Scientist: The target is an ArsR-family DNA-binding transcriptional regulator from Verrucomicrobiota, possibly just one domain of it.

Its sequence is: MKQYEHPELDSVDIANVLQALADPCRLQIVRHLLESPEQEFACNEFPIEGAKATRSHHFQILRGAGIIRTRVDGTKCMTSLRREELDQRFPGLVAFLTQSAASPASV

The starting design, an 88-residue minibinder, is: QSLIEILKRRIEENKEEFVALFNEYVPDISEERAINLLFDFLEWYYDDDPPDFFFEEMMKYFSKFLSEEEALEKVEEFAEKVLEKLNQ

Here is the predicted structure of the unmutated complex.
């Protein structure tokens, strides 16, 4: 069974993370995950719109920046935040994002 | 009987045409890899909440030669060509 590859966080630069988060759609994905940080979500459970390719591109960018993990479960994919690893690699990042998500921008 | 199973069978019955189409976009791809990626395409396009390995592999390939925006357009173009052939 194929699975996704995820970068080792030691190989990820903060600039890549910030660039991945500098998009309204990708920020919405991360904010959704921050509301239940221990939980996995199916890809269609995120409150985002767009064509299939555009949506896949958003998840690809977030995976490449080390922010999310995607796990294949049968014929479905499940997405979660790499919270503990992000806390270790970038102390304070998840806390900052959680705090800023308390006052989300309008959609 | 699922639509995906029907379309997989149609691809297998018409391998040469689908592999030739794939070669227009990815020269030198093996028949086996092309067919596997076309099956990944069917899952990605038709299933509810599927893995997107087709998208990942095609973006990885096109991004070697094209900007990210152009690579995305190429993936969309290739997907449309596959759909057209499936509907013939």

Where does it sit?

Colleague: Against the target helix spanning K52 to R63, the N-terminal residues K2 to Y4, the loop from A42 to N44, and the stretch from V72 to C77. All structures and outcomes here are computed, with no measurement behind them.

Scientist: The first step is F53Y. Binder F53 lies against target K2, Q3, Y4 and V72.

Colleague: The modelled interaction gets weaker. Tyrosine hydrogen-bonds to the K2 backbone but loses Q3 and V72, suggesting that its hydroxyl pulls the ring out of a better seat.

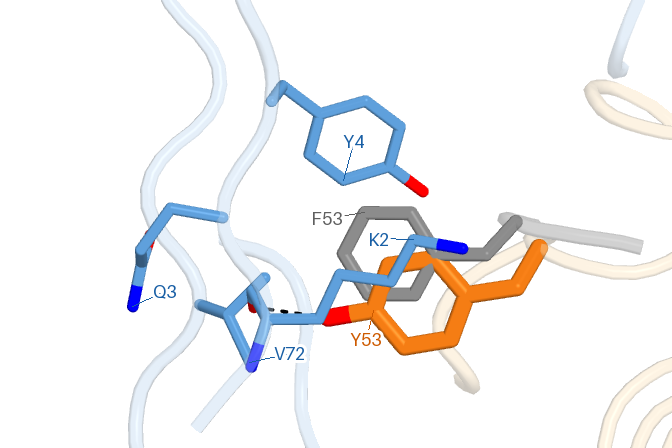
F53Y beside target K2, Q3, Y4 and V72, with the old side chain gray, the new one orange and the target blue. The close-ups each come from a single predicted structure, whose polar contacts are dashed; some don't hold up in repeat predictions, and the text doesn't count them.

Scientist: What about D40N+D49S+F53E? Binder D40 forms a salt bridge with target K2, D49 contacts target A42 to N44 and C77, and F53 has its N-terminal patch.

Colleague: That is a poorer predicted binder. N40 loses K2, S49 leaves the loop while keeping the C77 backbone bond, and E53 reaches only K2. Any of these could contribute.

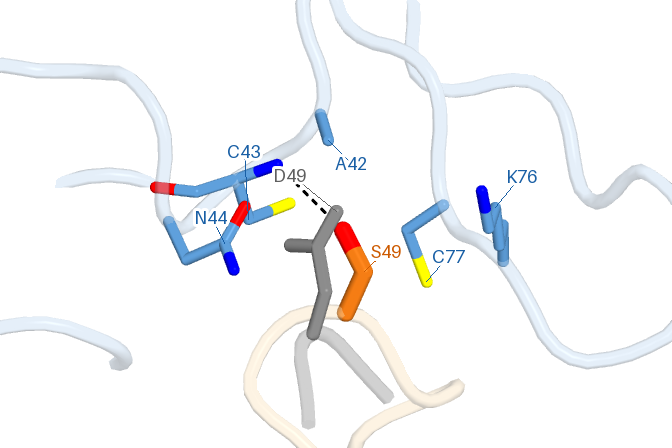
D49S with target A42, C43, N44, K76 and C77.

Scientist: Next is D40Q+P51Y+E68H. Besides the D40 bridge, this involves binder P51, resting on target V72, T75 and K76, and E68, hydrogen-bonded to target H57.

Colleague: It is inferior by the score. H68 keeps its bond and Y51 adds bonds to the target's G74 and T75 backbone, but the bridge goes and binder D49 loses two hydrogen bonds. Perhaps the larger ring displaces the binder's loop, though no mutation is isolated.

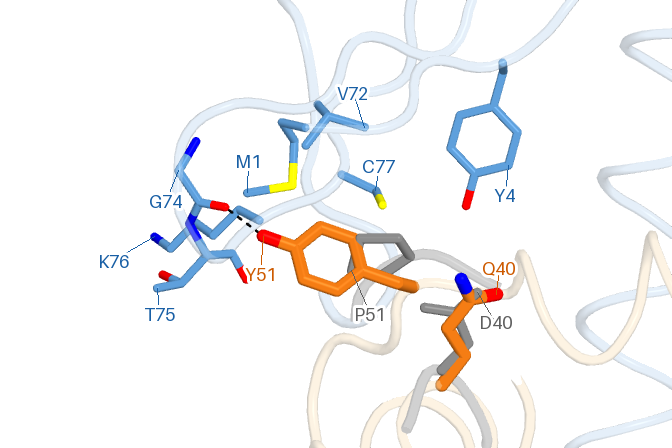
P51Y and D40Q with target Y4, V72 and G74 to C77.

Scientist: And W44Q? Binder W44 covers target K52 and A53, hydrogen-bonding to K52 and S56.

Colleague: That is predicted to be damaging. Glutamine only grazes K52, and binder F55 slips off target H57 and Q60. The indole probably supplies both a broad surface and a well-placed donor.

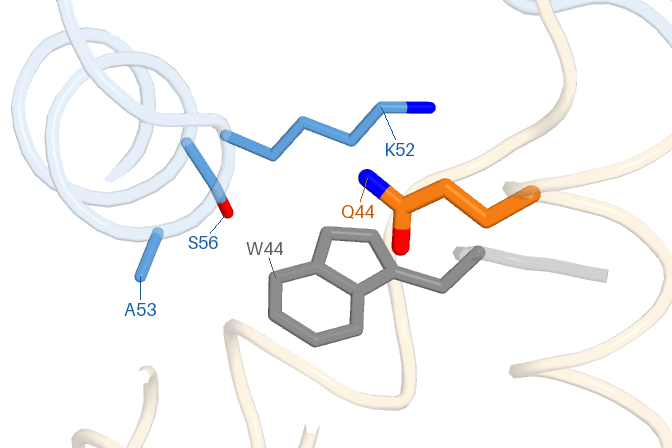
W44Q with target K52, A53 and S56.

Scientist: Then F55H, where the binder's phenylalanine spans target A53, S56, H57 and Q60?

Colleague: The modelled interaction weakens. Histidine bonds to the A53 backbone but gives up Q60. This helix face seems to prefer a larger, nonpolar ring.

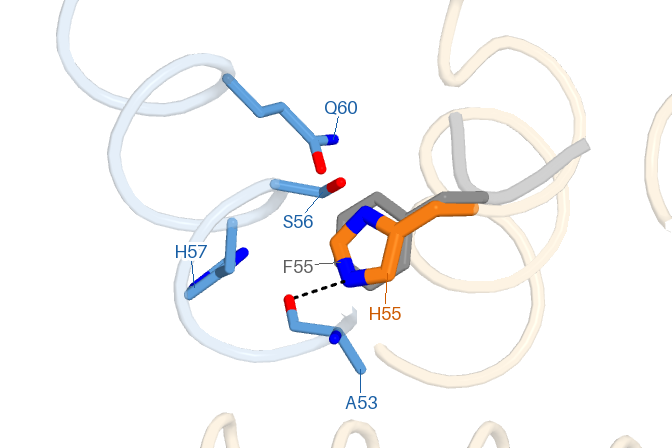
F55H with target A53, S56, H57 and Q60.

Scientist: How does L72F fare? Binder L72 touches only target A53.

Colleague: It is superior by the score and becomes the working design. Phenylalanine reaches A53, T54 and H57. Covering more of the helix plausibly outweighs the loss of binder D49's backbone bond to target C77.

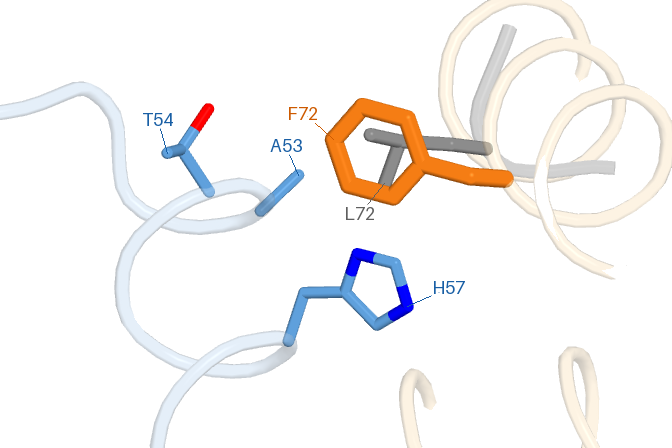
L72F with target A53, T54 and H57.

Scientist: Now D40Y alone, at the binder's salt bridge to target K2.

Colleague: It is predicted to be tolerated, with no clear gain, so D40 stays. Tyrosine lies along the lysine, and that packing may substitute for the charge pairing.

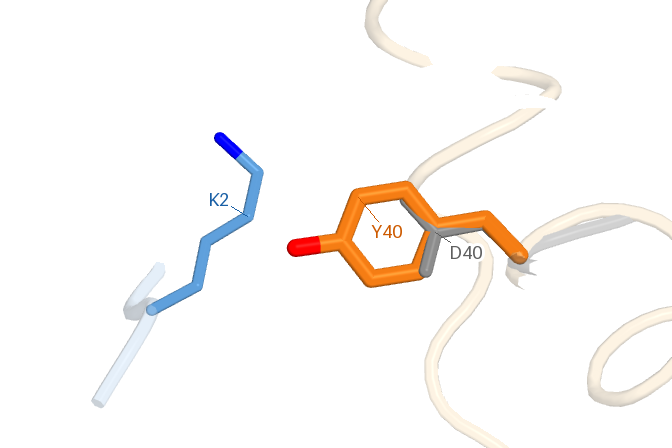
D40Y with target K2.

Scientist: What of F72Y? That binder ring currently covers target A53, T54 and H57.

Colleague: It is a far poorer predicted binder. Tyrosine keeps all those neighbours and adds hydrogen bonds to T54, so the contacts don't explain the drop. The hydroxyl may be costly to strip of water or to accommodate.

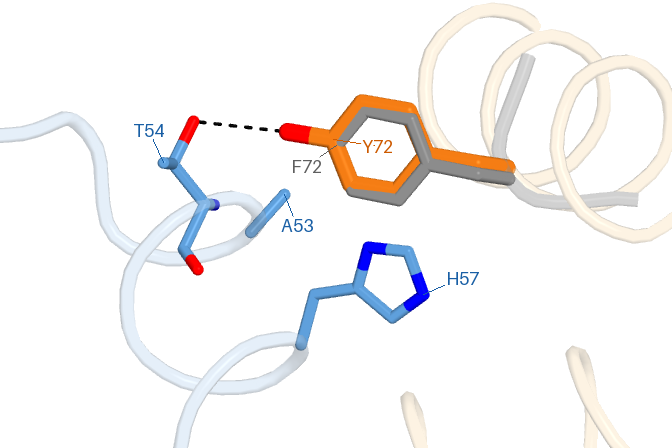
F72Y with target A53, T54 and H57.

Scientist: Consider I11V+I29V+K60D. None of these binder residues has a lasting target contact.

Colleague: Together they are inferior by the score. The valines remain clear of the target, and D60 just brushes target Q60. An effect on the binder's own fold is possible, but the interface shows no cause.

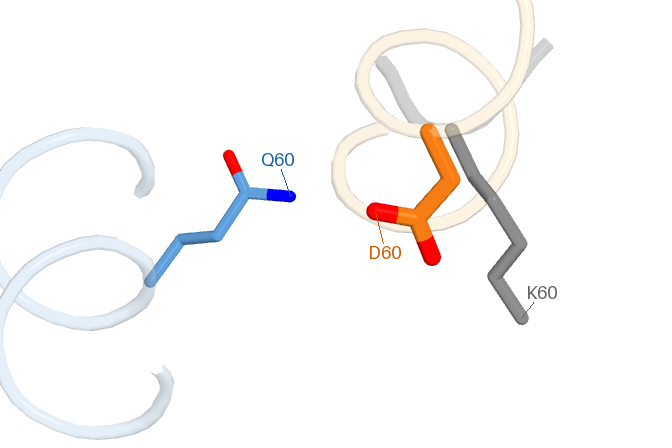
Binder K60D with target Q60.

Scientist: And F22M+I29V+P50G? Binder F22 and I29 make no lasting target contact, while P50 skims target K52, T75 and C77.

Colleague: The modelled interaction gets stronger, and all three enter the working design. G50 hardly touches anything, but neighbouring D49 regains its C77 backbone bond, meets target K76 and bonds to N44, while releasing A42 and C43. Glycine may let the loop settle differently, although the credit can't be divided.

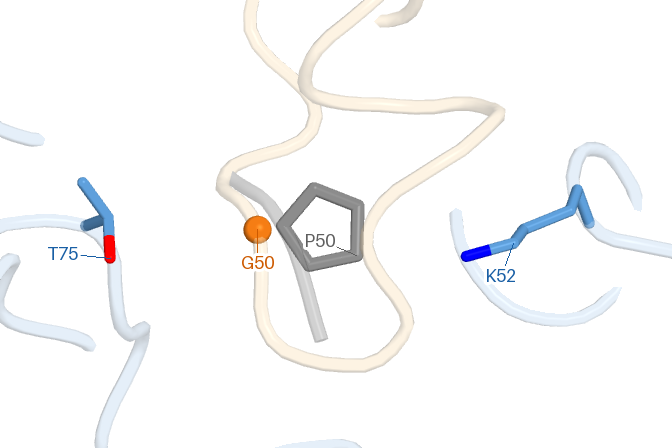
P50G with target K52 and T75.

Scientist: Next, D47A. Binder D47 hydrogen-bonds to target K52 through its backbone.

Colleague: The score is essentially unchanged, and D47 is kept. Alanine makes the same bond, as expected when the main chain does the work.

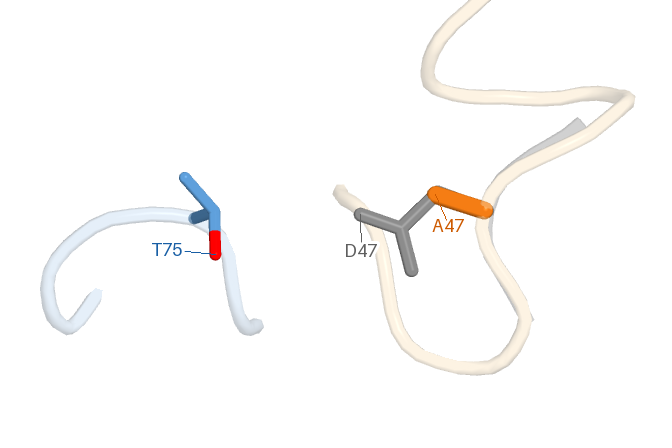
D47A with target T75.

Scientist: What about E76K? The binder's glutamate now only grazes target A53 and T54.

Colleague: The modelled interaction stays about level, so the working design keeps E76. Lysine rests against A53. Charge apparently matters little at this edge.

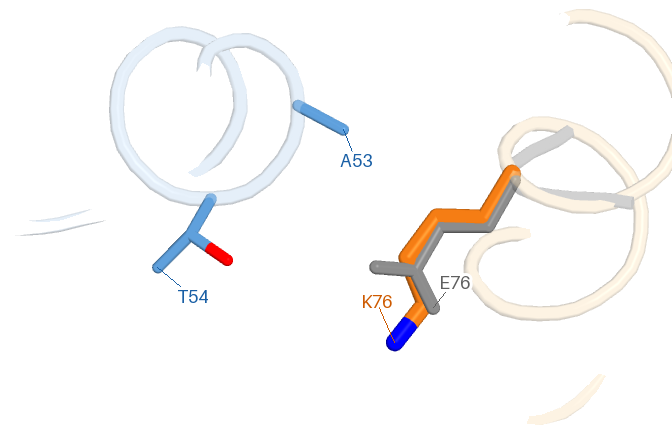
Binder E76K with target A53 and T54.

Scientist: Then E56T. Binder E56 lies against target Q60 and forms a salt bridge with R63.

Colleague: That is predicted to be advantageous and joins the working design. Threonine is only marginally in contact with Y4, Q60 and R63, while binder P51 picks up target V72. A shorter side chain may allow better seating, but the contacts offer little explanation.

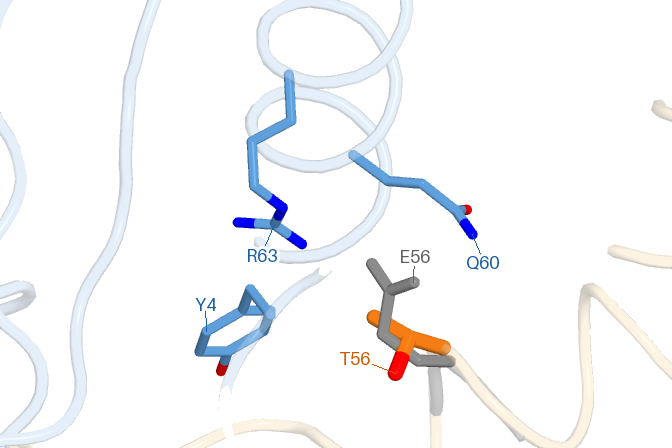
E56T with target Y4, Q60 and R63.

Scientist: How about D40Q+D49M+F55N? Binder D40 pairs with target K2, D49 holds N44, K76 and C77, and F55 covers the target helix.

Colleague: The modelled interaction gets much weaker. The bridge disappears, M49 loses the N44 bond, and N55 touches only S56. Lost helix coverage would fit the F55H result, but all three may contribute.

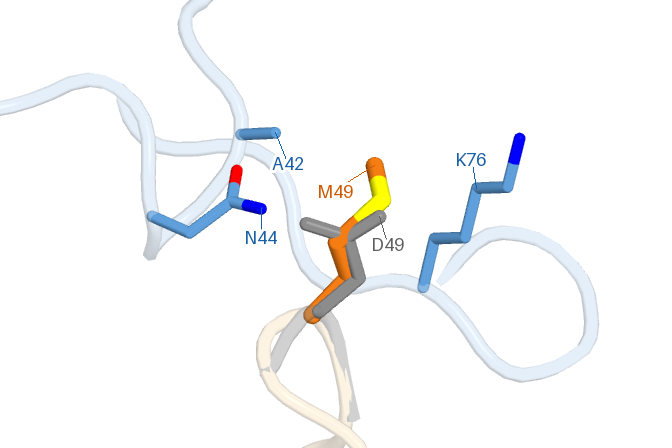
D49M with target A42, N44 and K76.

Scientist: And W44L+F55E+E76A? The binder's two rings cover the target helix between K52 and Q60, with E76 at the fringe.

Colleague: It is predicted to be severely damaging. No reliable bound arrangement emerges, so there are no new contacts to read. Removing both rings is the likely cause, since each also lost ground when replaced alone.

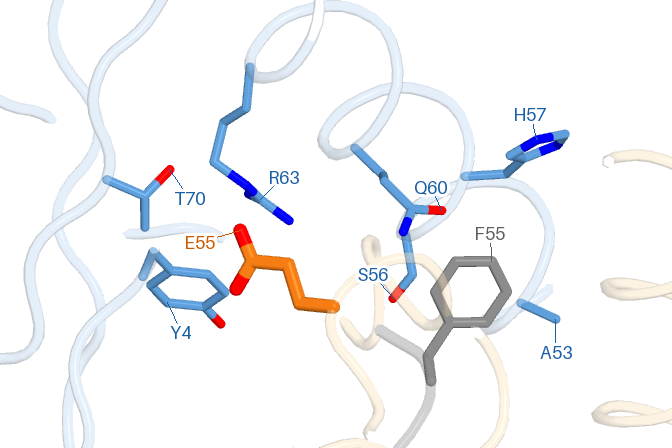
F55E laid onto the earlier design's pose, with target A53, S56, H57 and Q60 among the residues drawn.

Scientist: What does E68L do? Binder E68 rests against target H57 and hydrogen-bonds to it.

Colleague: It gives a poorer predicted binder. Leucine still touches H57 but cannot make the bond, which suggests that the histidine wants a polar partner here.

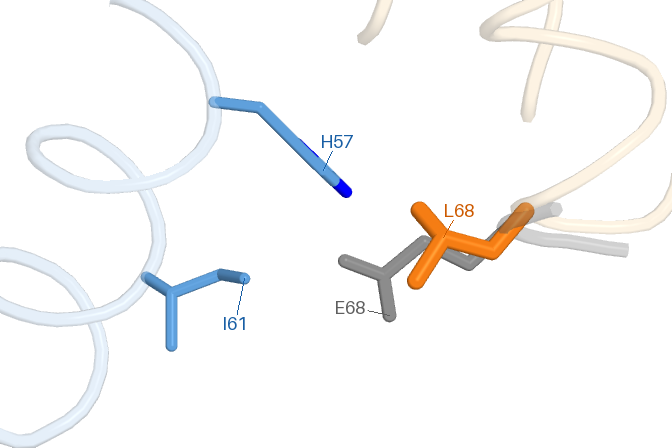
E68L with target H57 and I61.

Scientist: Now D49R+F53I+F55S. Binder D49 holds target N44, K76 and C77, F53 sits on the N-terminal patch and V72, and F55 spans the helix.

Colleague: That is far inferior by the score. R49 brings positive charge near target K76, I53 loses Q3 and V72, and S55 trades its packing for a bond to Q60. Repulsion and reduced coverage probably combine.

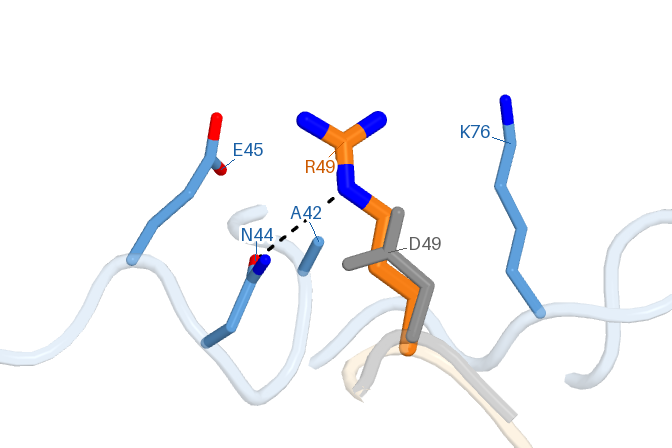
D49R with target A42, N44, E45 and K76.

Scientist: So which design is best overall, and what does this target want?

Colleague: The working design carrying F22M+I29V+P50G+E56T+L72F. It is a far better predicted binder than the start, with a confidently modelled interface.

Its sequence is: QSLIEILKRRIEENKEEFVALMNEYVPDVSEERAINLLFDFLEWYYDDDGPDFFFTEMMKYFSKFLSEEEAFEKVEEFAEKVLEKLNQ

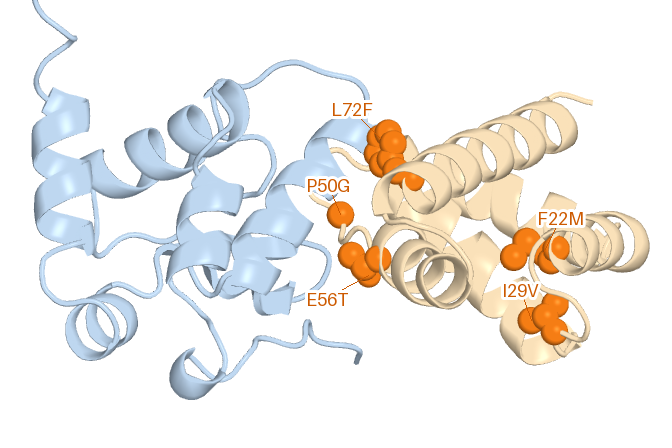
The final complex, target pale blue and binder pale orange, with side chains that differ from the start as orange spheres.

Colleague: The predictions favor an aromatic core on the binder: W44, F55 and F72 across the target helix, and F53 against the target's N-terminus and V72. Around it, they favor a hydrogen-bonding residue at binder 68 for target H57 and a short threonine at 56. The binder's D49 and G50 accompany a favorable loop fit, though neither is tested alone, and D52 bonds to target Y4 and S56 but is never varied. Binder positions 40, 47 and 76 accept the single substitutions tried.

They disfavor shrinking the core rings or making them more polar, including tyrosine at binder 53 or 72, and positive charge near target K76 is suspect. On this surface, an added hydrogen bond is no guarantee of a better predicted binder.